A binder at this site has to cover a patch of hydrophobic side chains while accommodating the polar and charged groups around it, many of them acidic. The target is a creatinase N-terminal domain-containing protein, and the binder is a helical miniprotein of 81 residues.

Target sequence: MKTSLGKLLEQIENNDLDINAALVTKPENVAHYSGYNGGNAILFIHSLVRYIIILDESSGLTQGEVQCKHFKVIRLNGSEVIDFLTRLFKKLGVHHIWFEEEQLENYDIIENMFKNVHFIPDNGIISKIPSTLSWTVK

Starting binder sequence: MITSEEIKERILKKIEKLAKKLLKAAKSKNQKKVVEEAVEFLKEVRKKTDPAIYELLSVSMAKELKKYFKEEKEEKEEKEE

In silico complex, binder last:
């Protein structure tokens, strides 16, 4: 795969850290991989399935049909997101997931929301995959 | 188009509304302290957290606060019997 998503999937499939999924949470990266910039959303990226999860807000200003290439679209409120991801991690055997959070103290908090899952700092991989490769003079 | 900061502001306002209700129901110094610390935590991490994760944190914290108040209410009812 030559797309940014394809390159990220190769990193997910070919690492020595037993990492088999990524959780994309920065709005600019959600837009980069999915094209969605209409509100509060995250991406779950696994080799078998890819979701864009749009958090349903009571304000409703961005309520509309969304179609995103390469991602199944689901609309959930915050508590439903936690339940959905918990079941998804269990179903797919996700125990190590790349996460974009830069503040290390916040990792303990998110790991308390998702039992038996370790959130691994991505060290900029999600943000920099196309940029890093474009700097290679070959 | 809604900005990340507008999203996080709406989330914080929902938690502050819950906090006001819990502070009215609070009977002890510890109950008030727990609520105030939770709100201050969300204020402190607001600038450091992506909006989707901020919402998940706020939902998780709201659930824990409600559970805490339910457990202390049950303890007081047992003592008054």

All structures here are computed, so every effect on binding is a prediction rather than a measurement. Each step edits the best binder so far, called the parent sequence, and is compared with it.

Problem: In binder helix 3, E55 hydrogen-bonds to target N40, touches target L55 and lies near the like charge of target E57. Binder L56 rests against target G78, V81, I82 and M113. Is the variant with E55->I and L56->M affinity-enhancing, affinity-reducing or neutral?

Solution: Affinity-reducing, by prediction. I55 touches target L55 and E57 but cannot make the hydrogen bond, and M56 reaches only target V81 and I82. Binder A52 also loses its backbone bond to target N40. These losses probably outweigh any relief of charge repulsion.

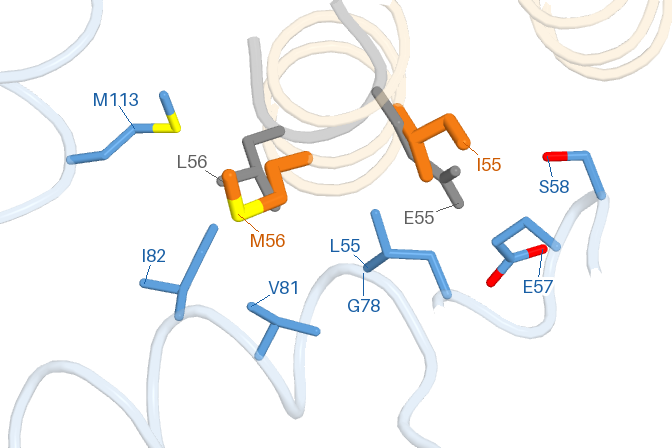
E55->I and L56->M near target L55, E57, V81 and I82, with old side chains gray, new ones orange and target residues blue. These views use one predicted model apiece and draw its polar contacts as dashes; a bond that most other predictions lack is treated as absent in the text.

Problem: Binder S4 in helix 1 grazes target P27, while L57 in helix 3 lies against target I109 and M113. Do S4->T and L57->Q leave affinity intact?

Solution: No, predicted affinity drops. T4 still grazes target P27. Q57 keeps target I109 and hydrogen-bonds to N106 but loses M113, and the salt bridge from binder D50 to target K26 disappears. The new bond seems a poor trade.

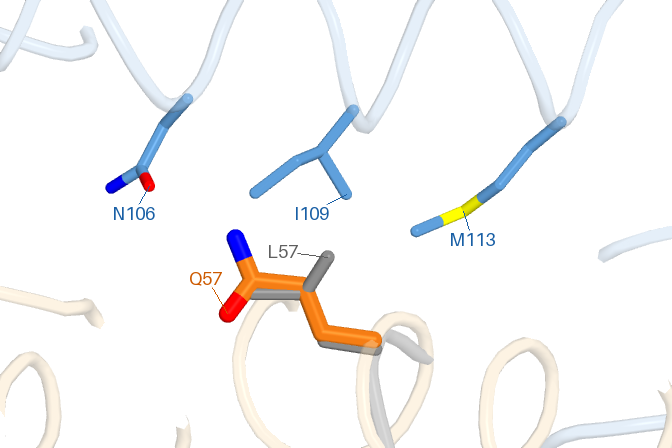
L57->Q beside target N106, I109 and M113.

Problem: Binder T49, in the loop before helix 3, brushes target E101 and N106, and L56 sits on the patch around target V81 and I82. What happens to binding with T49->S and L56->K?

Solution: Binding probably deteriorates sharply, and no reliable complex emerges. Burying a lysine charge among hydrophobic side chains is a plausible cause, though the loop edit may contribute.

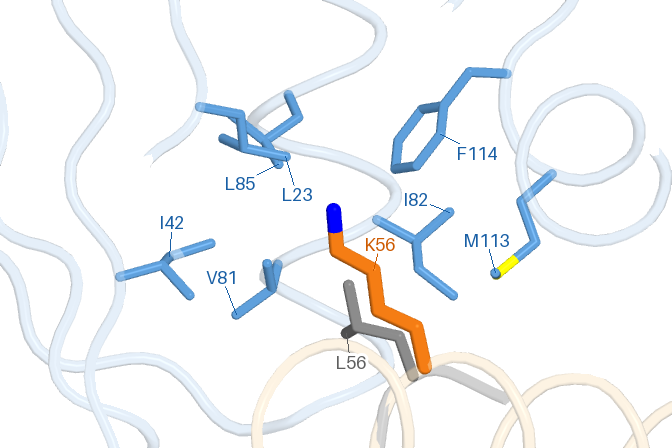
L56->K laid onto the parent's pose, among target I42, V81, I82 and M113.

Problem: In binder helix 3, I53 touches target T25 and F99, E55 bonds to target N40, and E72 has no lasting contact. True or false: I53->T, E55->F and E72->V together change binding very little?

Solution: False; predicted binding deteriorates greatly, and the binder's placement becomes uncertain. The edits shrink a hydrophobic side chain and remove a hydrogen-bonding one, but their effects cannot be separated.

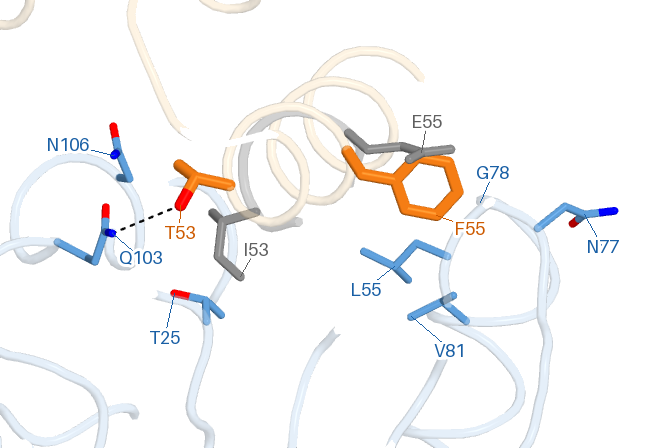
E55->F and I53->T with target T25, L55, N77, G78 and V81.

Problem: Binder K32 in helix 2 makes no steady contact, whereas I53 meets target T25 and F99. Is the variant with K32->I and I53->T affinity-enhancing, affinity-reducing or neutral?

Solution: Strongly affinity-reducing in the model, with no dependable bound arrangement. I53->T is shared with the previous step, which suggests that this parent sequence relies on the isoleucine's packing, although neither step tests it alone.

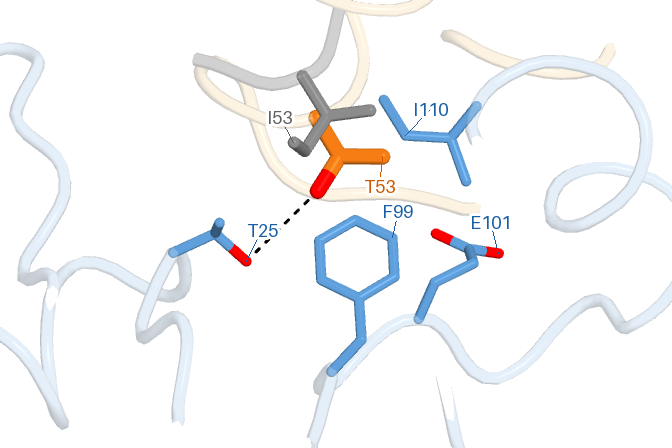
I53->T near target T25, F99, E101 and I110.

Problem: Binder K14 in helix 1 has no regular partner, and L56 contacts target G78, V81, I82 and M113. Does affinity survive K14->Y and L56->I intact?

Solution: No, computed affinity drops steeply, and the binder finds no convincing position. Isoleucine is as hydrophobic as leucine but branches nearer the backbone, so shape may matter at 56. An effect of Y14 cannot be excluded.

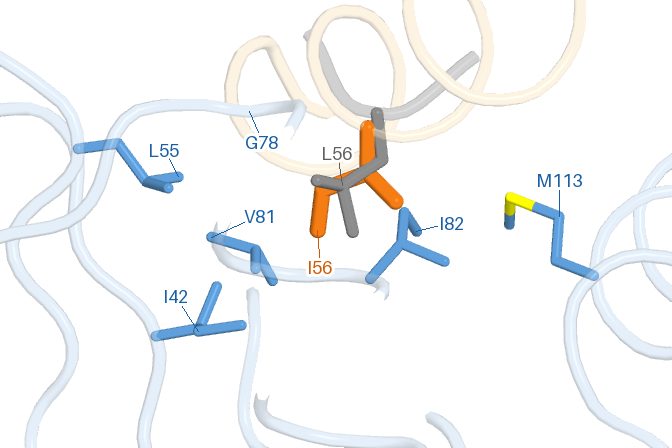
L56->I among target I42, G78, V81, I82 and M113.

Problem: Binder F41 in helix 2 leans on target I109. In helix 3, A52 touches target I42, and both its backbone and binder E55 bond to target N40. What happens to binding with F41->Y, A52->Y and E55->H?

Solution: Binding probably deteriorates severely, leaving no trustworthy structure. A tyrosine may not fit where alanine approaches the target so closely, but any of the edits could contribute.

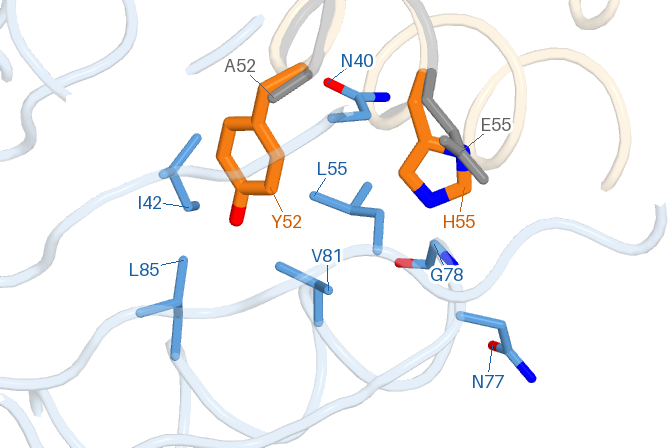
A52->Y and E55->H laid onto the parent's pose, near target N40, I42, L55 and V81.

Problem: Binder I2, in the opening loop, skims target G39, and V45 in helix 2 has no stable target contact. True or false: I2->L and V45->A change binding very little?

Solution: False; modelled binding is far weaker, with no well-defined complex. The interface contacts do not explain this result.

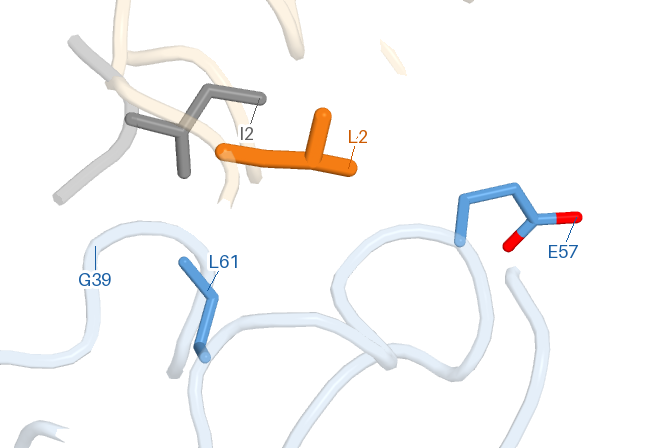
I2->L near target G39, E57 and L61.

Problem: Binder F41 touches target I109, while S60 and E64 in helix 3 make no consistent contact. Is the variant with F41->Y, S60->I and E64->M affinity-enhancing, affinity-reducing or neutral?

Solution: Affinity-enhancing, by prediction, and all three edits enter the parent sequence. Y41 keeps target I109 and adds a hydrogen bond to N106. I60 covers target I109, I110 and M113, while M64 finds no partner. Binder L57 gains target I110, although L56 loses target G78, I82 and M113. A fuller grip on the target helix carrying I109 probably explains the gain.

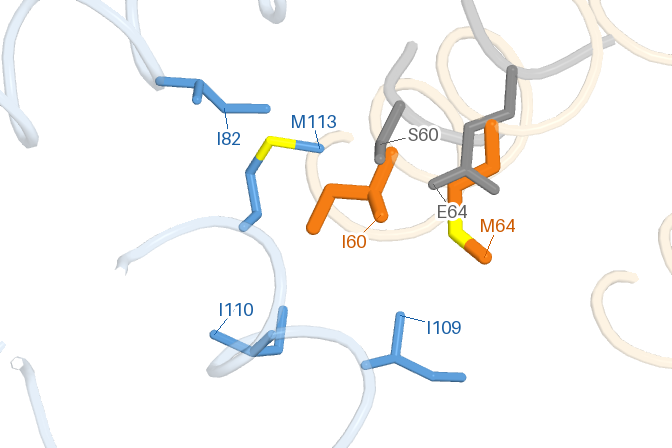
S60->I and E64->M with target I82, I109, I110 and M113.

Problem: Binder T49 lightly touches target E101, Q103 and N106. Binder A52 now nestles against target T25 and I42, still bonded to N40. Do T49->H and A52->W leave affinity intact?

Solution: No, expected affinity falls a long way, and the binder cannot be placed reliably. As with tyrosine, a large ring at 52 may hold the surfaces apart, though H49 could also interfere.

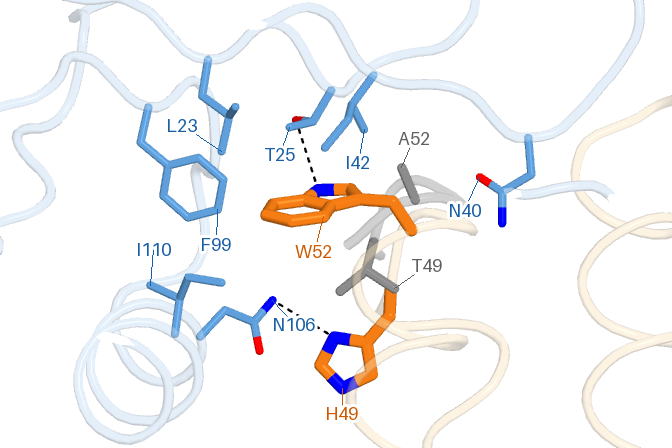
A52->W and T49->H near target T25, N40, I42, F99 and N106.

Problem: Binder A52 meets target T25, N40 and I42, and I60 covers target I109, I110 and M113. What happens to binding with A52->T and I60->S?

Solution: Binding probably deteriorates greatly. T52 retains alanine's partners, but S60 loses its hold on the target helix, and binder D50 loses its packing against target T25 and a bond to the K26 backbone. Removing isoleucine is a likely cause, and threonine may also disturb the neighbouring loop.

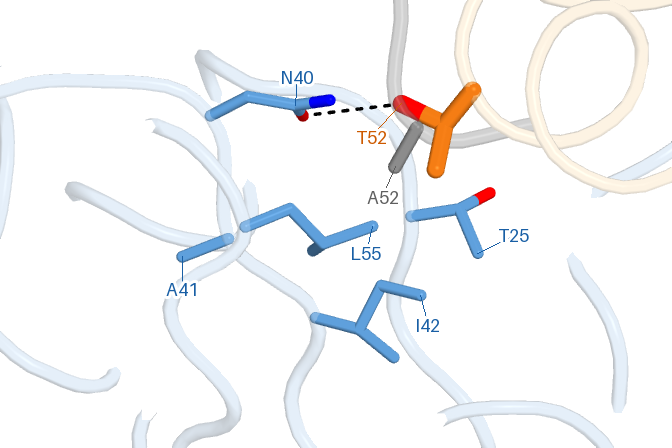
A52->T beside target T25, N40 and I42.

Problem: Binder loop residue D50 hydrogen-bonds to target T25 and the K26 backbone, forms a salt bridge with K26 and lies near acidic E100. Binder A52 bonds to target N40. True or false: D50->M and A52->L change binding very little?

Solution: False; predicted binding deteriorates, and the binder shifts. M50 touches target K26 and E101, and L52 touches target T25, I42 and F99, but the polar links at both positions vanish, as does the bond from binder Y41 to target N106. Hydrophobic contact apparently cannot replace the bonds that align this region.

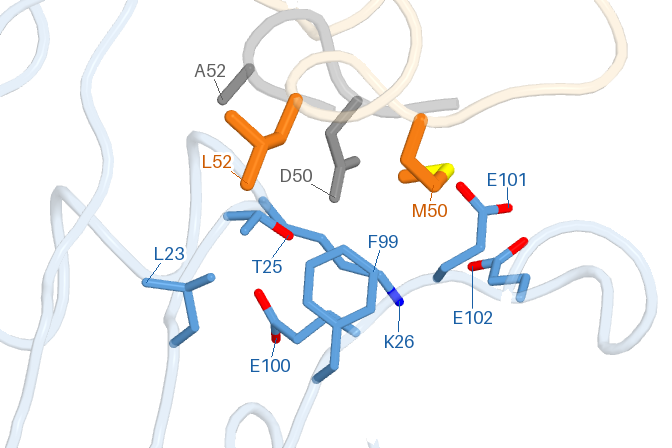
A52->L and D50->M among target T25, K26, F99 and E101.

Problem: Binder S4 only just reaches target P27, and loop residue K48 lies along target Q103. Is the variant with S4->I and K48->H affinity-enhancing, affinity-reducing or neutral?

Solution: Strongly affinity-reducing, as modelled, with no settled binding position. Histidine may lack the reach and flexibility of lysine, but the parent's modest contacts here hardly explain so large a loss.

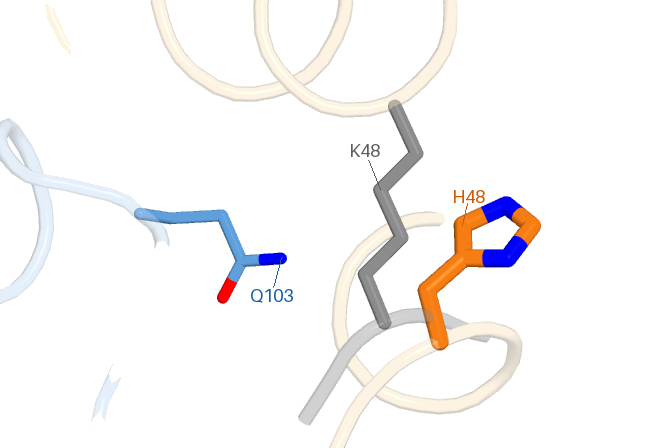
K48->H beside target Q103.

Problem: Binder Y41 bonds to target N106 and touches I109, while binder K48 meets target Q103. Does affinity stay intact with Y41->I and K48->R?

Solution: No, predicted affinity drops sharply, and the complex is poorly defined. Isoleucine has neither tyrosine's ring nor its hydroxyl, a plausible reason, although arginine's bulkier tip may also matter.

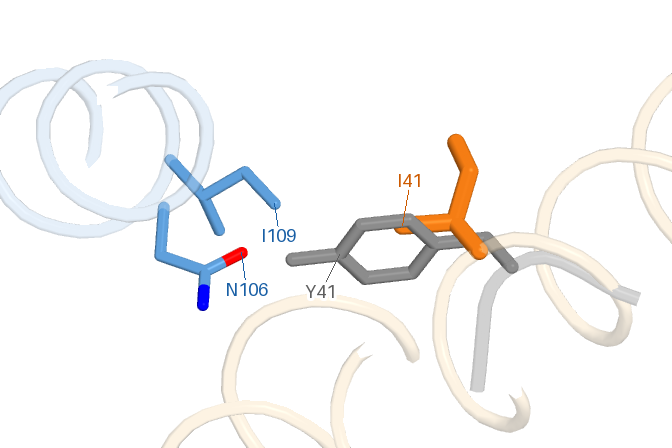
Y41->I beside target N106 and I109.

Problem: Binder E44 in helix 2 has no steady partner, and in the current parent sequence E55 touches only target G78. What happens to binding with E44->R and E55->F?

Solution: Binding probably improves, and both edits are carried forward. R44 forms a salt bridge with target E105, F55 spreads over target L55, N77 and G78, and binder K48 and T49 gain hydrogen bonds to target Q103. Trading acids for a cation and a ring likely suits this acidic, partly hydrophobic surface. E55->F also appears in the unfavorable fourth step, so its company evidently matters.

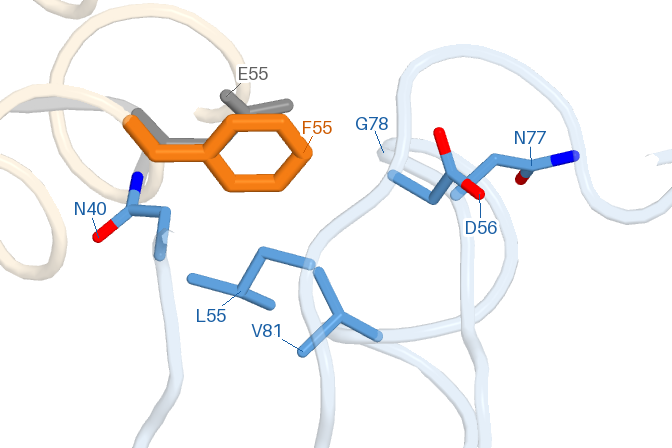
E55->F among target L55, N77, G78 and V81.

Problem: In binder helix 3, I53 now contacts target T25, F99 and E101, and V59 contacts target G78 and I82. True or false: I53->T and V59->A change binding very little?

Solution: False; computed binding improves, and both edits join the parent sequence. T53 hydrogen-bonds to target T25 while still touching F99, and A59 keeps valine's partners. Binder K63 gains a salt bridge to target D83 as binder D50 loses its bridge to target K26. Earlier variants with T53 fare badly, so the packing added since, or the smaller A59, may be what makes threonine acceptable.

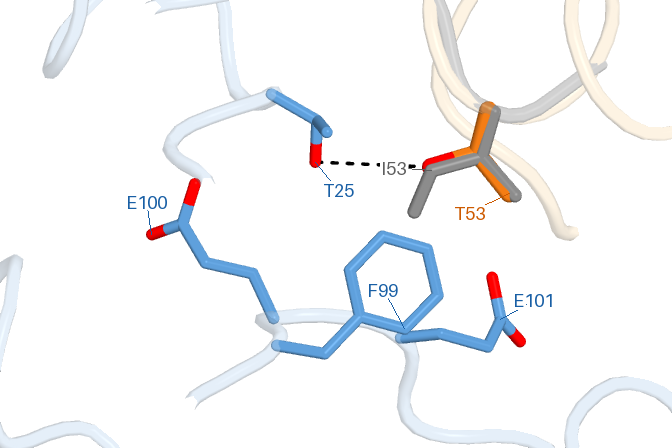
I53->T with target T25, F99, E100 and E101.

Problem: Binder T49 sits at the fringe of target E101, Q103 and N106, and A52 remains against target T25, N40 and I42. Is the variant with T49->D and A52->F affinity-enhancing, affinity-reducing or neutral?

Solution: Predicted to be heavily affinity-reducing, with no credible bound structure. Another ring at 52 suggests crowding again, and D49 may be repelled by target E101.

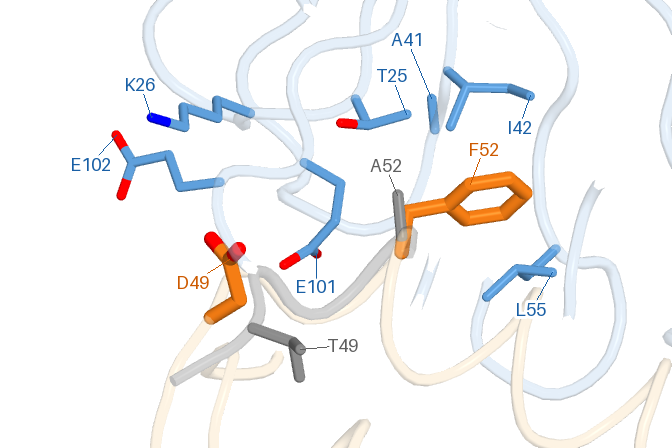
A52->F and T49->D near target T25, K26, I42 and E101.

Problem: In binder helix 3, K63 lies across target I82 and M113 and pairs with D83, while binder E78 has no lasting contact. Do K63->E and E78->D leave affinity intact?

Solution: Yes, predicted affinity is about the same, and the parent sequence stays unchanged. E63 keeps only target I82, D78 remains unengaged, and binder L56 loses target I42 and V81. The salt bridge may be worth little, though the contacts do not explain why these losses are tolerated.

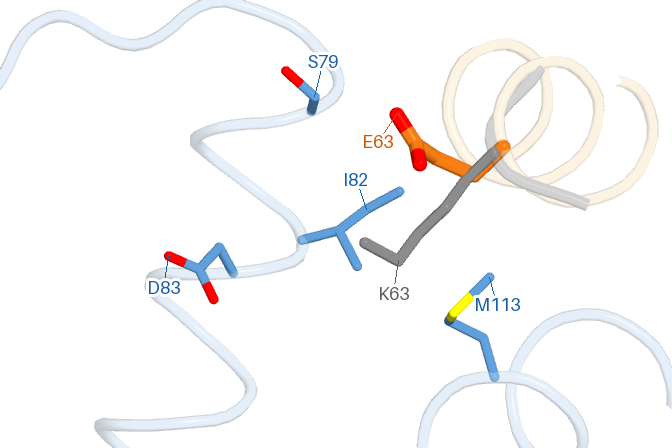
K63->E near target S79, I82, D83 and M113.

The best design comes from the sixteenth step and is predicted to bind far better than the start, with a confidently modelled interface. It carries F41->Y, E44->R, I53->T, E55->F, V59->A, S60->I and E64->M.

Final binder sequence: MITSEEIKERILKKIEKLAKKLLKAAKSKNQKKVVEEAVEYLKRVRKKTDPATYFLLSAIMAKMLKKYFKEEKEEKEEKEE

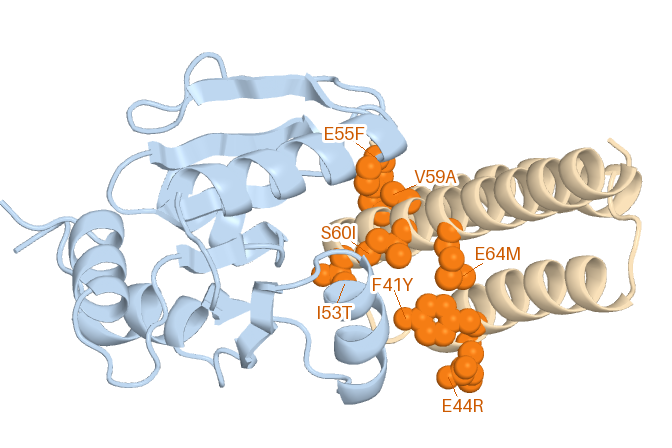
The final complex, with the target pale blue, the binder pale orange and side chains that differ from the start as orange spheres.

The predictions favor a binder whose helix 3 presents a broad hydrophobic face: F55 on target L55 and G78, L56 on target I42 and V81, a small A59 on target G78 and I82, and L57 and I60 across target I109, I110 and M113. Around this face they favor matched polar groups, with binder Y41 bonding to target N106, R44 pairing with target E105, K48 lying along target Q103, and D50 bonding to target T25. Binder position 52 does best as alanine, its backbone bonded to target N40, while threonine at 53 is favored only alongside the other retained edits.

Variants fare worse in the predictions when they enlarge binder residue 52, replace L56, put polar side chains at 57 or 60, or remove the hydrogen-bonding groups at 41 or 50. Because every step combines edits, these preferences are inferences about residues in context.